The target is a ubiquitin-like protease family profile domain-containing protein from Araneoidea.

Target sequence, possibly a single domain of the protein: MRKFENGIVNLDISTESGTHWVCYYNDPQSDFVEYFDPFGEYKIKGISFSKPSIETYLKSSGKKIIYNTGFLQKFDSVKCGYFCMKYITERNKGNSPARVIYSFTQYPSDHNENSVLNK

Starting binder, a nanobody (VHH): QVQLQESGGGLVQAGGSLRLSCAASGTISRFNLMGWYRQAPGKERELVAGITGGGRANYADSVKGRFTISRDNAKNTVYLQMNSLKPEDTAVYYCAVFPPMADLDDPSDFYWGQGTQVTVSS

The predicted pose of the binder on its target:
């Protein structure tokens, strides 16, 4: 049986913020691999929000890469790690990527900030 | 569905300015990732600037300091202010709006405008 691969990755943004966390999720029984960024910034290719090494890792899977594009976390919130943990936790419970993504409002909200603190 | 209407393109002398607008309508969140791309003849379409629903902007290195992306979420409209234009900026400029969840390998999931021509003469 293949092991699930998931992880939380610190994006090193050396010029401004101290820490921003994103996560990936690779269910061996699915035909895709997932990238979750609470700020929804993966798709802006050539603009330096994501580490090149995480893009290379995701592409090396040979699977489709799916990702969220919604800005879910409040601008000055420091809960990106909690957002990532919530995503992974809900996926581990068996909820689909769509169910997890659409459980958030597709804009920053108190609902989203509070939902990542609940188990 | 989603409709994108670009405007503001045209002919301008080098050193001049233009402001592009893109109004999005239809079944799309007003806080989705939006961006501007451009394509010069014989070249690949390239990202120029992107802006999140929260207003965080990023730029291609070639336009940093000269271009500013902004948005008005109430109007679901994104703008690109282009200053200090150079002949190398000549291209068709396309607005893009991204669905909340997308497949990187299927660009048909993105919503594109028809494009607006920007021509910078020396």
């Amino acid at each position: 049986m293949r092991k699930f691969e998931n992880g939380i990755v610190n994006l090193d943004i050396s010029t401004e913020s101290g820490t921003h966390w994103v996560c990936y999720y690779n269910d061996p029984q699915s035909d895709f691999v997932e990238y979750f960024d609470p700020f929804g910034e993966y798709k802006i290719k050539g603009i330096s929000f994501s580490k090149p090494s995480i893009e290379t890792y995701l592409k090396s899977s040979g699977k489709k890469i799916i990702y969220n594009t919604g800005f879910l976390q409040k601008f000055d919130s420091v809960k990106c790690g909690y957002f990532c943990m919530k995503y992974i936790t809900e996926r581990n419970k068996g909820n689909s990527p769509a169910r997890v993504i659409y459980s958030f409002t597709q804009y920053p909200s108190d609902h989203n900030e509070n939902s990542v603190l609940n188990k | 569905q989603v409709q994108l209407q670009e405007s503001g393109g045209g002919l301008v002398q080098a050193g001049g300015s233009l402001r592009l607008s893109c109004a999005a309508s239809g079944t799309i969140s007003r806080f989705n990732l939006m961006g501007w791309y451009r394509q010069a003849p014989g070249k690949e379409r390239e990202l120029v600037a992107g802006i999140t629903g929260g207003g965080r902007a990023n730029y291609a290195d070639s336009v940093k300091g000269r271009f500013t992306i902004s948005r008005d979420n109430a109007k679901n409209t994104v703008y690109l202010q282009m200053n200090s234009l150079k002949p190398e900026d000549t291209a068709v400029y396309y607005c893009a709006v991204f669905p909340p969840m997308a497949d990187l390998d299927d660009p048909s999931d993105f919503y594109w405008g028809q494009g607006t021509q920007v021509t910078v003469s020396s």

Every structure and effect described here is computed, and none rests on a binding measurement.

The first round tests F31D+N58R on the starting binder (numbered sequentially along the chain), and predicted affinity decreases. Originally, F31 in CDR1 lies against target Y107 and P108, while N58 in CDR2 touches target I47 and F49. The variant cannot be placed reliably on the target, so its contacts are unknown. Both replacements bring a charge to a largely nonpolar surface, and either could be responsible.

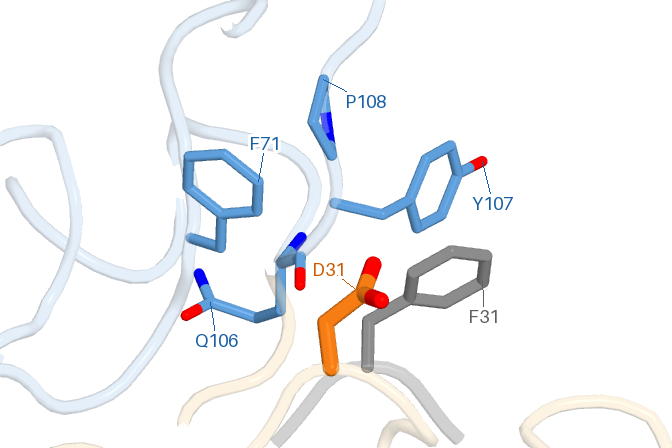
F31D beside target F71, Q106, Y107 and P108, with the old side chain in gray, the new one in orange and target residues in blue. Each close-up shows one of several predicted models, with close polar atoms joined by dashes; the text goes by what most predictions agree on, which may be fewer bonds.

Round 2 combines F31D+L104M, and this variant is predicted to bind more weakly than the starting design. L104 in CDR3 normally rests on target K43 and Y67 and forms a backbone hydrogen bond with target I65. Again, no dependable binding geometry emerges. The recurrence of F31D casts suspicion on the loss of the aromatic ring, although the more flexible methionine may also contribute.

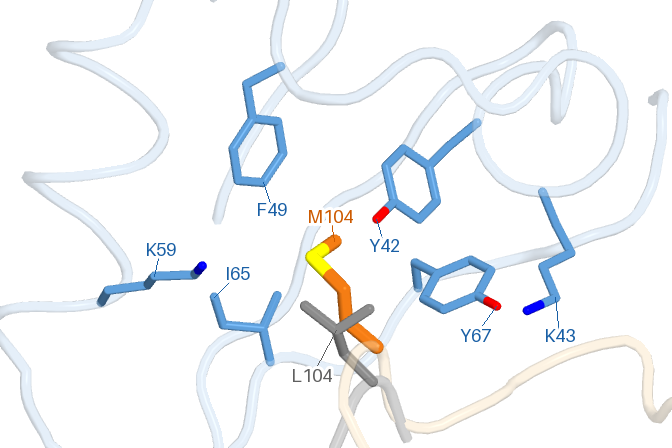
L104M among target Y42, K43, I65 and Y67.

In round 3, P100A+A102L is predicted to be deleterious. In the starting design, P100 and A102 pair their backbones with target T69 and Y67, respectively, and the proline also touches target Y102 and Q106. The variant's position is uncertain. Removing the proline may loosen this stretch of CDR3, or leucine may crowd it, but the two effects cannot be separated.

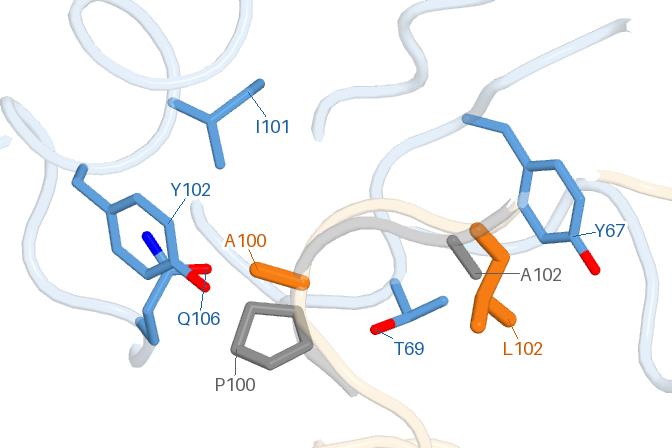
P100A+A102L with target Y67, T69, I101, Y102 and Q106.

With F31Q+T52Y in round 4, the modelled interface deteriorates. The pair removes the ring that meets target Y107 and P108 and puts a bulky tyrosine where the small T52 meets target E41. No trustworthy complex is obtained, so lost CDR1 packing and crowding at CDR2 both remain possible explanations. The starting sequence is still the best design so far.

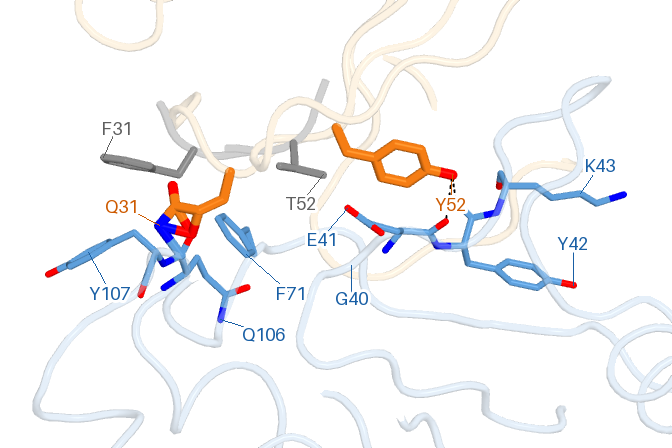
F31Q+T52Y near target E41, Y42, F71 and Y107.

Round 5 makes the single replacement A102V, which is predicted to be neutral. Valine keeps the backbone hydrogen bond with target Y67, although the packing that alanine makes against that residue is no longer seen. A main-chain bond can survive a modest change of side chain, which may explain the tolerance. The replacement is not adopted in this round.

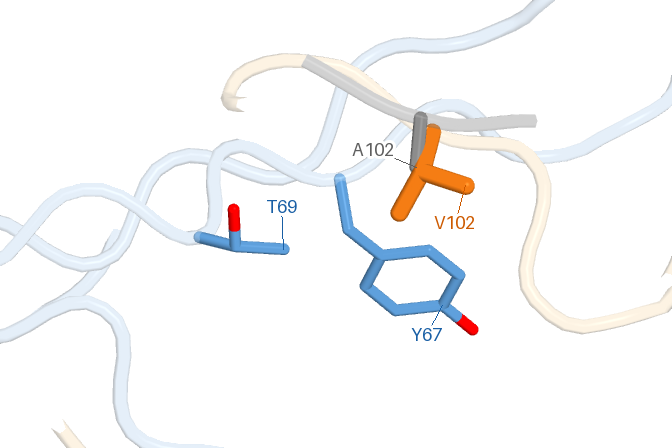
A102V next to target Y67 and T69.

Round 6 introduces D103L, and predicted affinity increases greatly. The aspartate in CDR3 touches only target K64, whereas leucine keeps that contact and also reaches F32 and I66 on the target's strands. Together with the aliphatic part of the lysine, these residues offer a hydrophobic patch, which leucine can probably cover without the cost of stripping water from a carboxylate. This variant becomes the best design so far.

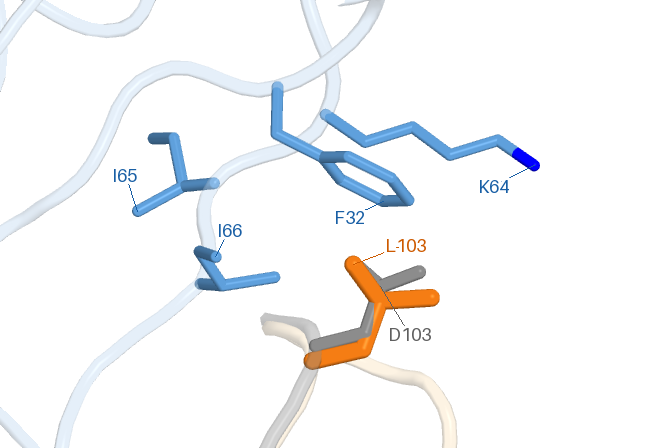
D103L with target F32, K64, I65 and I66.

G53L, added to that design in round 7, is predicted to be severely damaging. The CDR2 glycine only grazes target F71, and leucine makes fuller contact with it. Elsewhere, however, binder F31 loses target Y107 and P108, and binder L104 loses target Y67, while binder N32 gains hydrogen bonds to the target backbone at F39, G40 and T69. The added bulk appears to shift the binder, sacrificing more than it gains, and G53 stays.

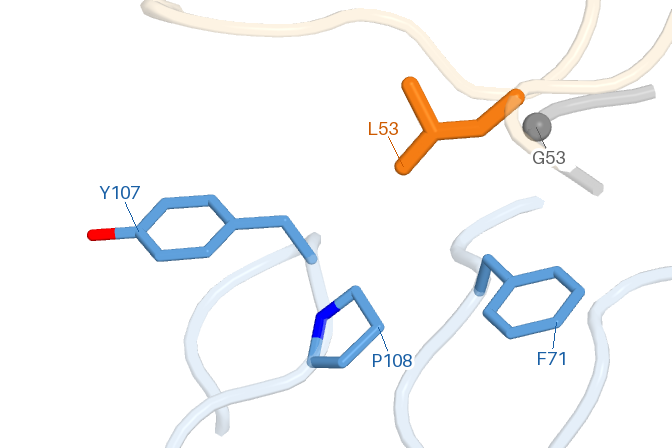
G53L alongside target F71, Y107 and P108.

In round 8, R56F+L104F is predicted to bind far more weakly than the best design so far. R56 in CDR2 forms a salt bridge with target E41 and lies against target F49, while L104 fits against target I65 and Y67. The variant has no reliable placement. Phenylalanine cannot supply the salt bridge at position 56 and may be too large at 104, though neither cause is isolated.

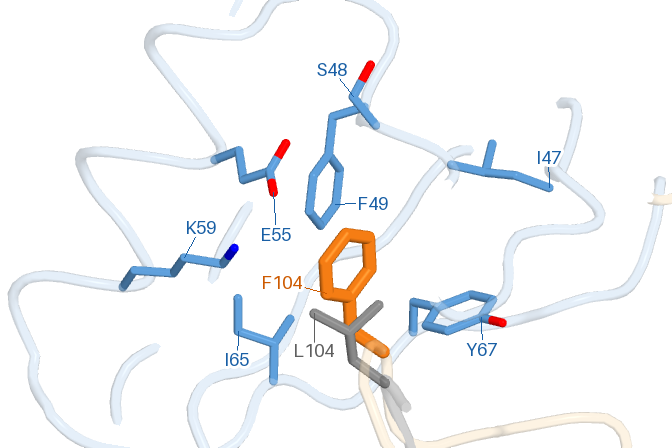
L104F amid target I47, F49, I65 and Y67.

Round 9 tests N58V+A102V, and the modelled interface improves. In the best design so far, N58 touches target I47 and hydrogen bonds to the backbone of target K45. Valine gives up that bond for broader hydrophobic contact with target I44, I47 and F49. V102 retains the backbone pairing and packing with target Y67 and adds contact with target T69. The earlier neutral result for A102V points toward N58V as the source of the gain, but that test preceded D103L, so the attribution is tentative. Both replacements are carried forward.

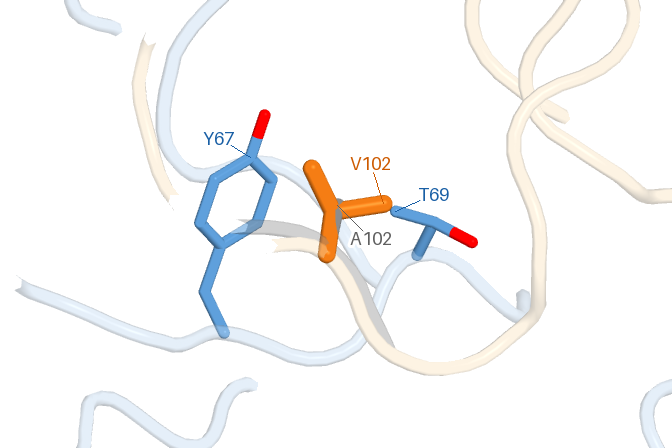
A102V shown with target Y67 and T69.

R56K, in round 10, leaves predicted affinity essentially unchanged. Lysine reproduces both the salt bridge with target E41 and the contact with target F49. A long, positively charged side chain therefore seems sufficient, with no special need for the guanidinium group. The best design so far keeps its arginine.

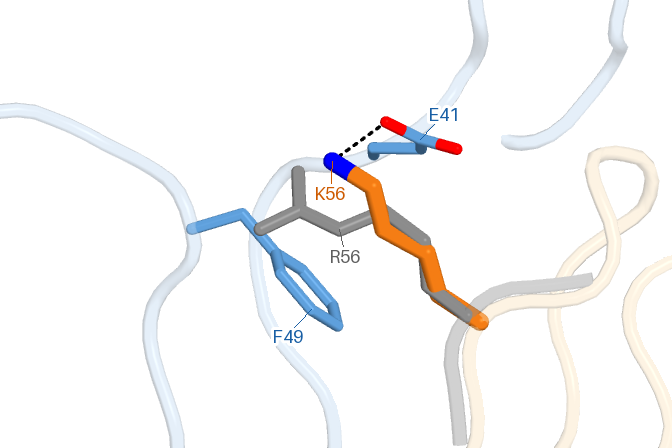
R56K beside target E41 and F49.

Round 11 brings G50S, and the modelled interface deteriorates sharply. G50 in CDR2 makes only marginal contact with target I44, yet the serine variant finds no well-defined binding position. So slight a contact does not explain the loss. There may be no room for a side chain here, or the binder's local structure may depend on glycine, which is retained.

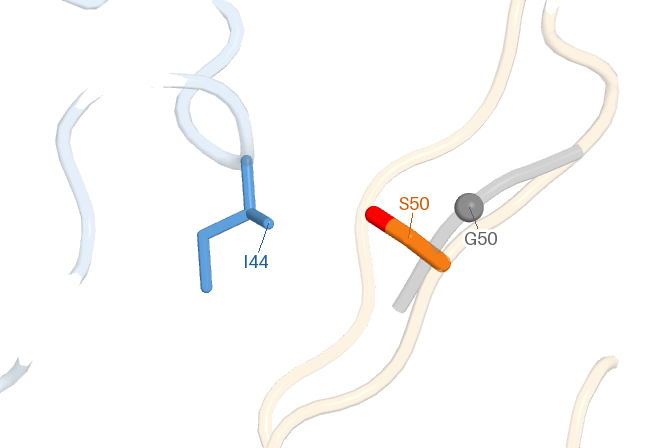
G50S next to target I44.

In round 12, L33K is predicted to be deleterious. L33 in CDR1 sits against target I44 and T69. Lysine preserves both contacts and even adds a hydrogen bond to the backbone of target Y42. That bond probably fails to repay the cost of partly burying a charge beside the isoleucine, and leucine remains in the design.

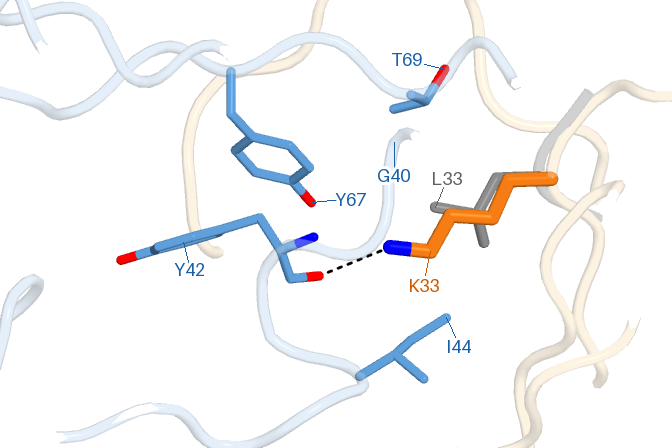
L33K among target G40, Y42, I44, Y67 and T69.

Round 13 examines F31W, which is predicted to be tolerated, with no clear gain. Tryptophan keeps the contacts that phenylalanine now makes with target F71, Y107 and P108, reaches target F75, and forms a backbone hydrogen bond with target F71. Either aromatic ring appears to suit this patch, although the contacts do not show why the extra interactions bring no advantage. F31 is kept.

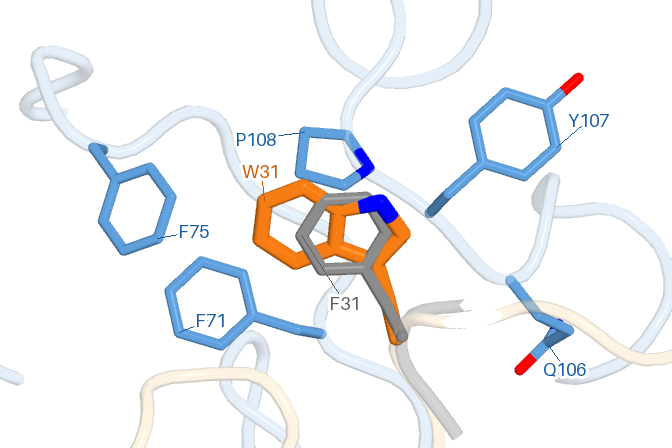
F31W with target F71, F75, Y107 and P108.

With P99V+V102I in round 14, predicted affinity decreases steeply. The backbone of binder P99 hydrogen bonds to target T69, and binder V102 pairs with the backbone of target Y67 while touching both residues. The variant cannot be positioned with confidence. Proline may hold CDR3 in the shape these bonds require, or isoleucine may exceed the available space. Neither replacement is kept.

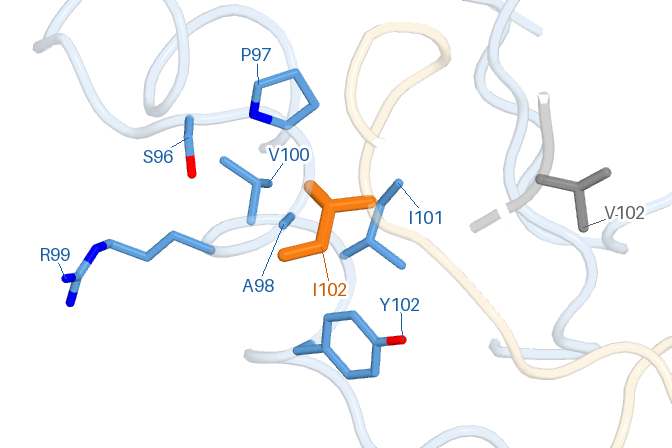
V102I near target P97, A98, I101 and Y102, with the variant superimposed on the earlier design's pose.

Round 15 applies S29G+D109S, a pair predicted to be beneficial. S29 in CDR1 only brushes target Q106 and Y107, while D109 in CDR3 and both new residues have no persistent target contact. The gains appear elsewhere in CDR1: binder F31 and L33 form backbone hydrogen bonds with target F71 and T69, respectively, and binder N32 also hydrogen bonds to target T69. Glycine may let the loop settle more closely, but an indirect effect of removing the charge at 109 cannot be excluded. The variant becomes the best design so far.

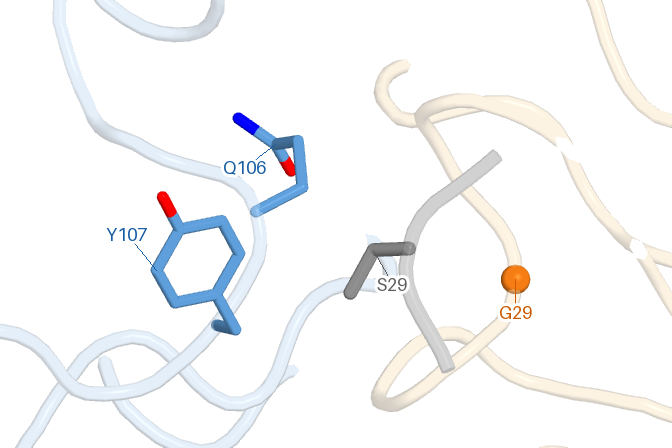
S29G beside target Q106 and Y107.

G50D+L104I, in round 16, is predicted to be strongly deleterious. Beforehand, G50 lies just within reach of target I44, and L104 nestles among target Y42, K43, I65 and Y67, pairing with the backbone of I65. No convincing complex is modelled for the variant. Given the result for G50S, a larger, charged aspartate could account for the loss, although the different branching of isoleucine may also fit poorly. The pair is discarded.

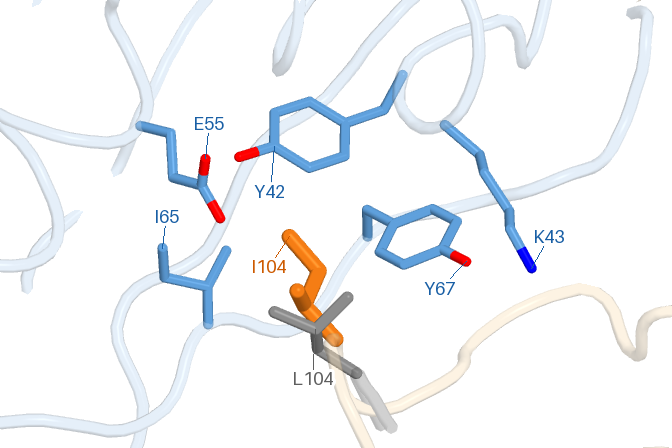
L104I among target Y42, K43, I65 and Y67.

Round 17 tests F31I+I51Y, and the variant is predicted to bind much more weakly. F31 engages target F71, F75, Y107 and P108, whereas isoleucine holds no lasting contact. Binder N32 and L33 also lose their hydrogen bonds to target T69, and L33 leaves target I44. Binder position 51 scarcely touches target I44 before or after. Losing the aromatic anchor plausibly releases CDR1, but the tyrosine could also disturb the binder from within. Neither replacement is adopted.

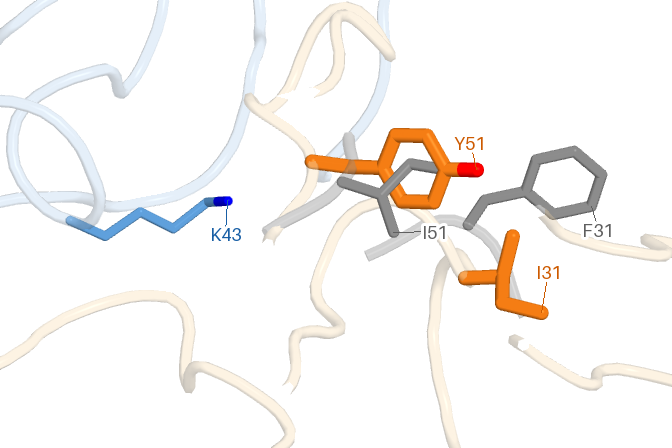
F31I+I51Y with target K43, the old binder superimposed on the new pose.

The best design overall comes from round 15 and carries S29G+N58V+A102V+D103L+D109S. It is predicted to bind far more tightly than the starting nanobody, and its interface is modelled with confidence.

Final sequence: QVQLQESGGGLVQAGGSLRLSCAASGTIGRFNLMGWYRQAPGKERELVAGITGGGRAVYADSVKGRFTISRDNAKNTVYLQMNSLKPEDTAVYYCAVFPPMVLLDDPSSFYWGQGTQVTVSS

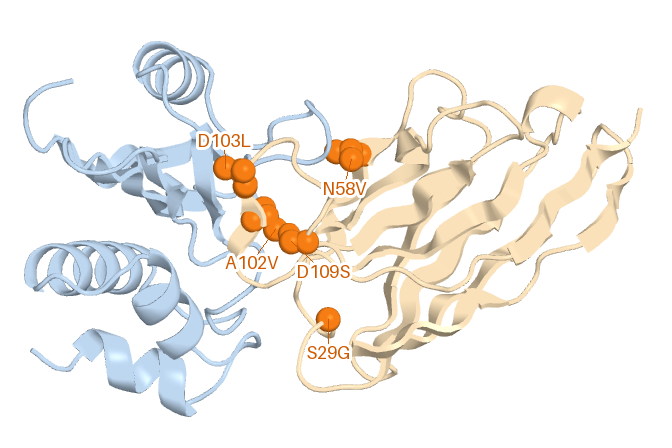
The whole final complex, with the target in pale blue, the binder in pale orange and the side chains that differ from the start as orange spheres.

For this target, the predictions favor a CDR3 that combines backbone pairing with hydrophobic packing. Binder P100, V102 and L104 pair with target T69, Y67 and I65, while binder M101 covers target P97, A98 and I101. The clearest single gain comes from leucine at binder position 103, facing target F32, K64 and I66. Alanine or valine serves at 102.

In CDR1, the predictions favor an aromatic residue at 31 for the target patch of F71, F75, Y107 and P108, and leucine over lysine at 33. Glycine at 29, tested only together with serine at 109, accompanies fuller hydrogen bonding by this loop. In CDR2, arginine or lysine at 56 complements target E41, and valine at 58, introduced alongside V102, suits target I44, I47 and F49.

The changes to avoid most clearly are added bulk at binder G50 or G53 and a positive charge at L33. Nonaromatic residues at 31 and replacements of P99, P100 or L104 are also disfavored, although the evidence comes only from paired changes. New contacts alone do not ensure higher predicted affinity: they appear most useful when they match the chemistry of the target surface and leave the existing anchors in place.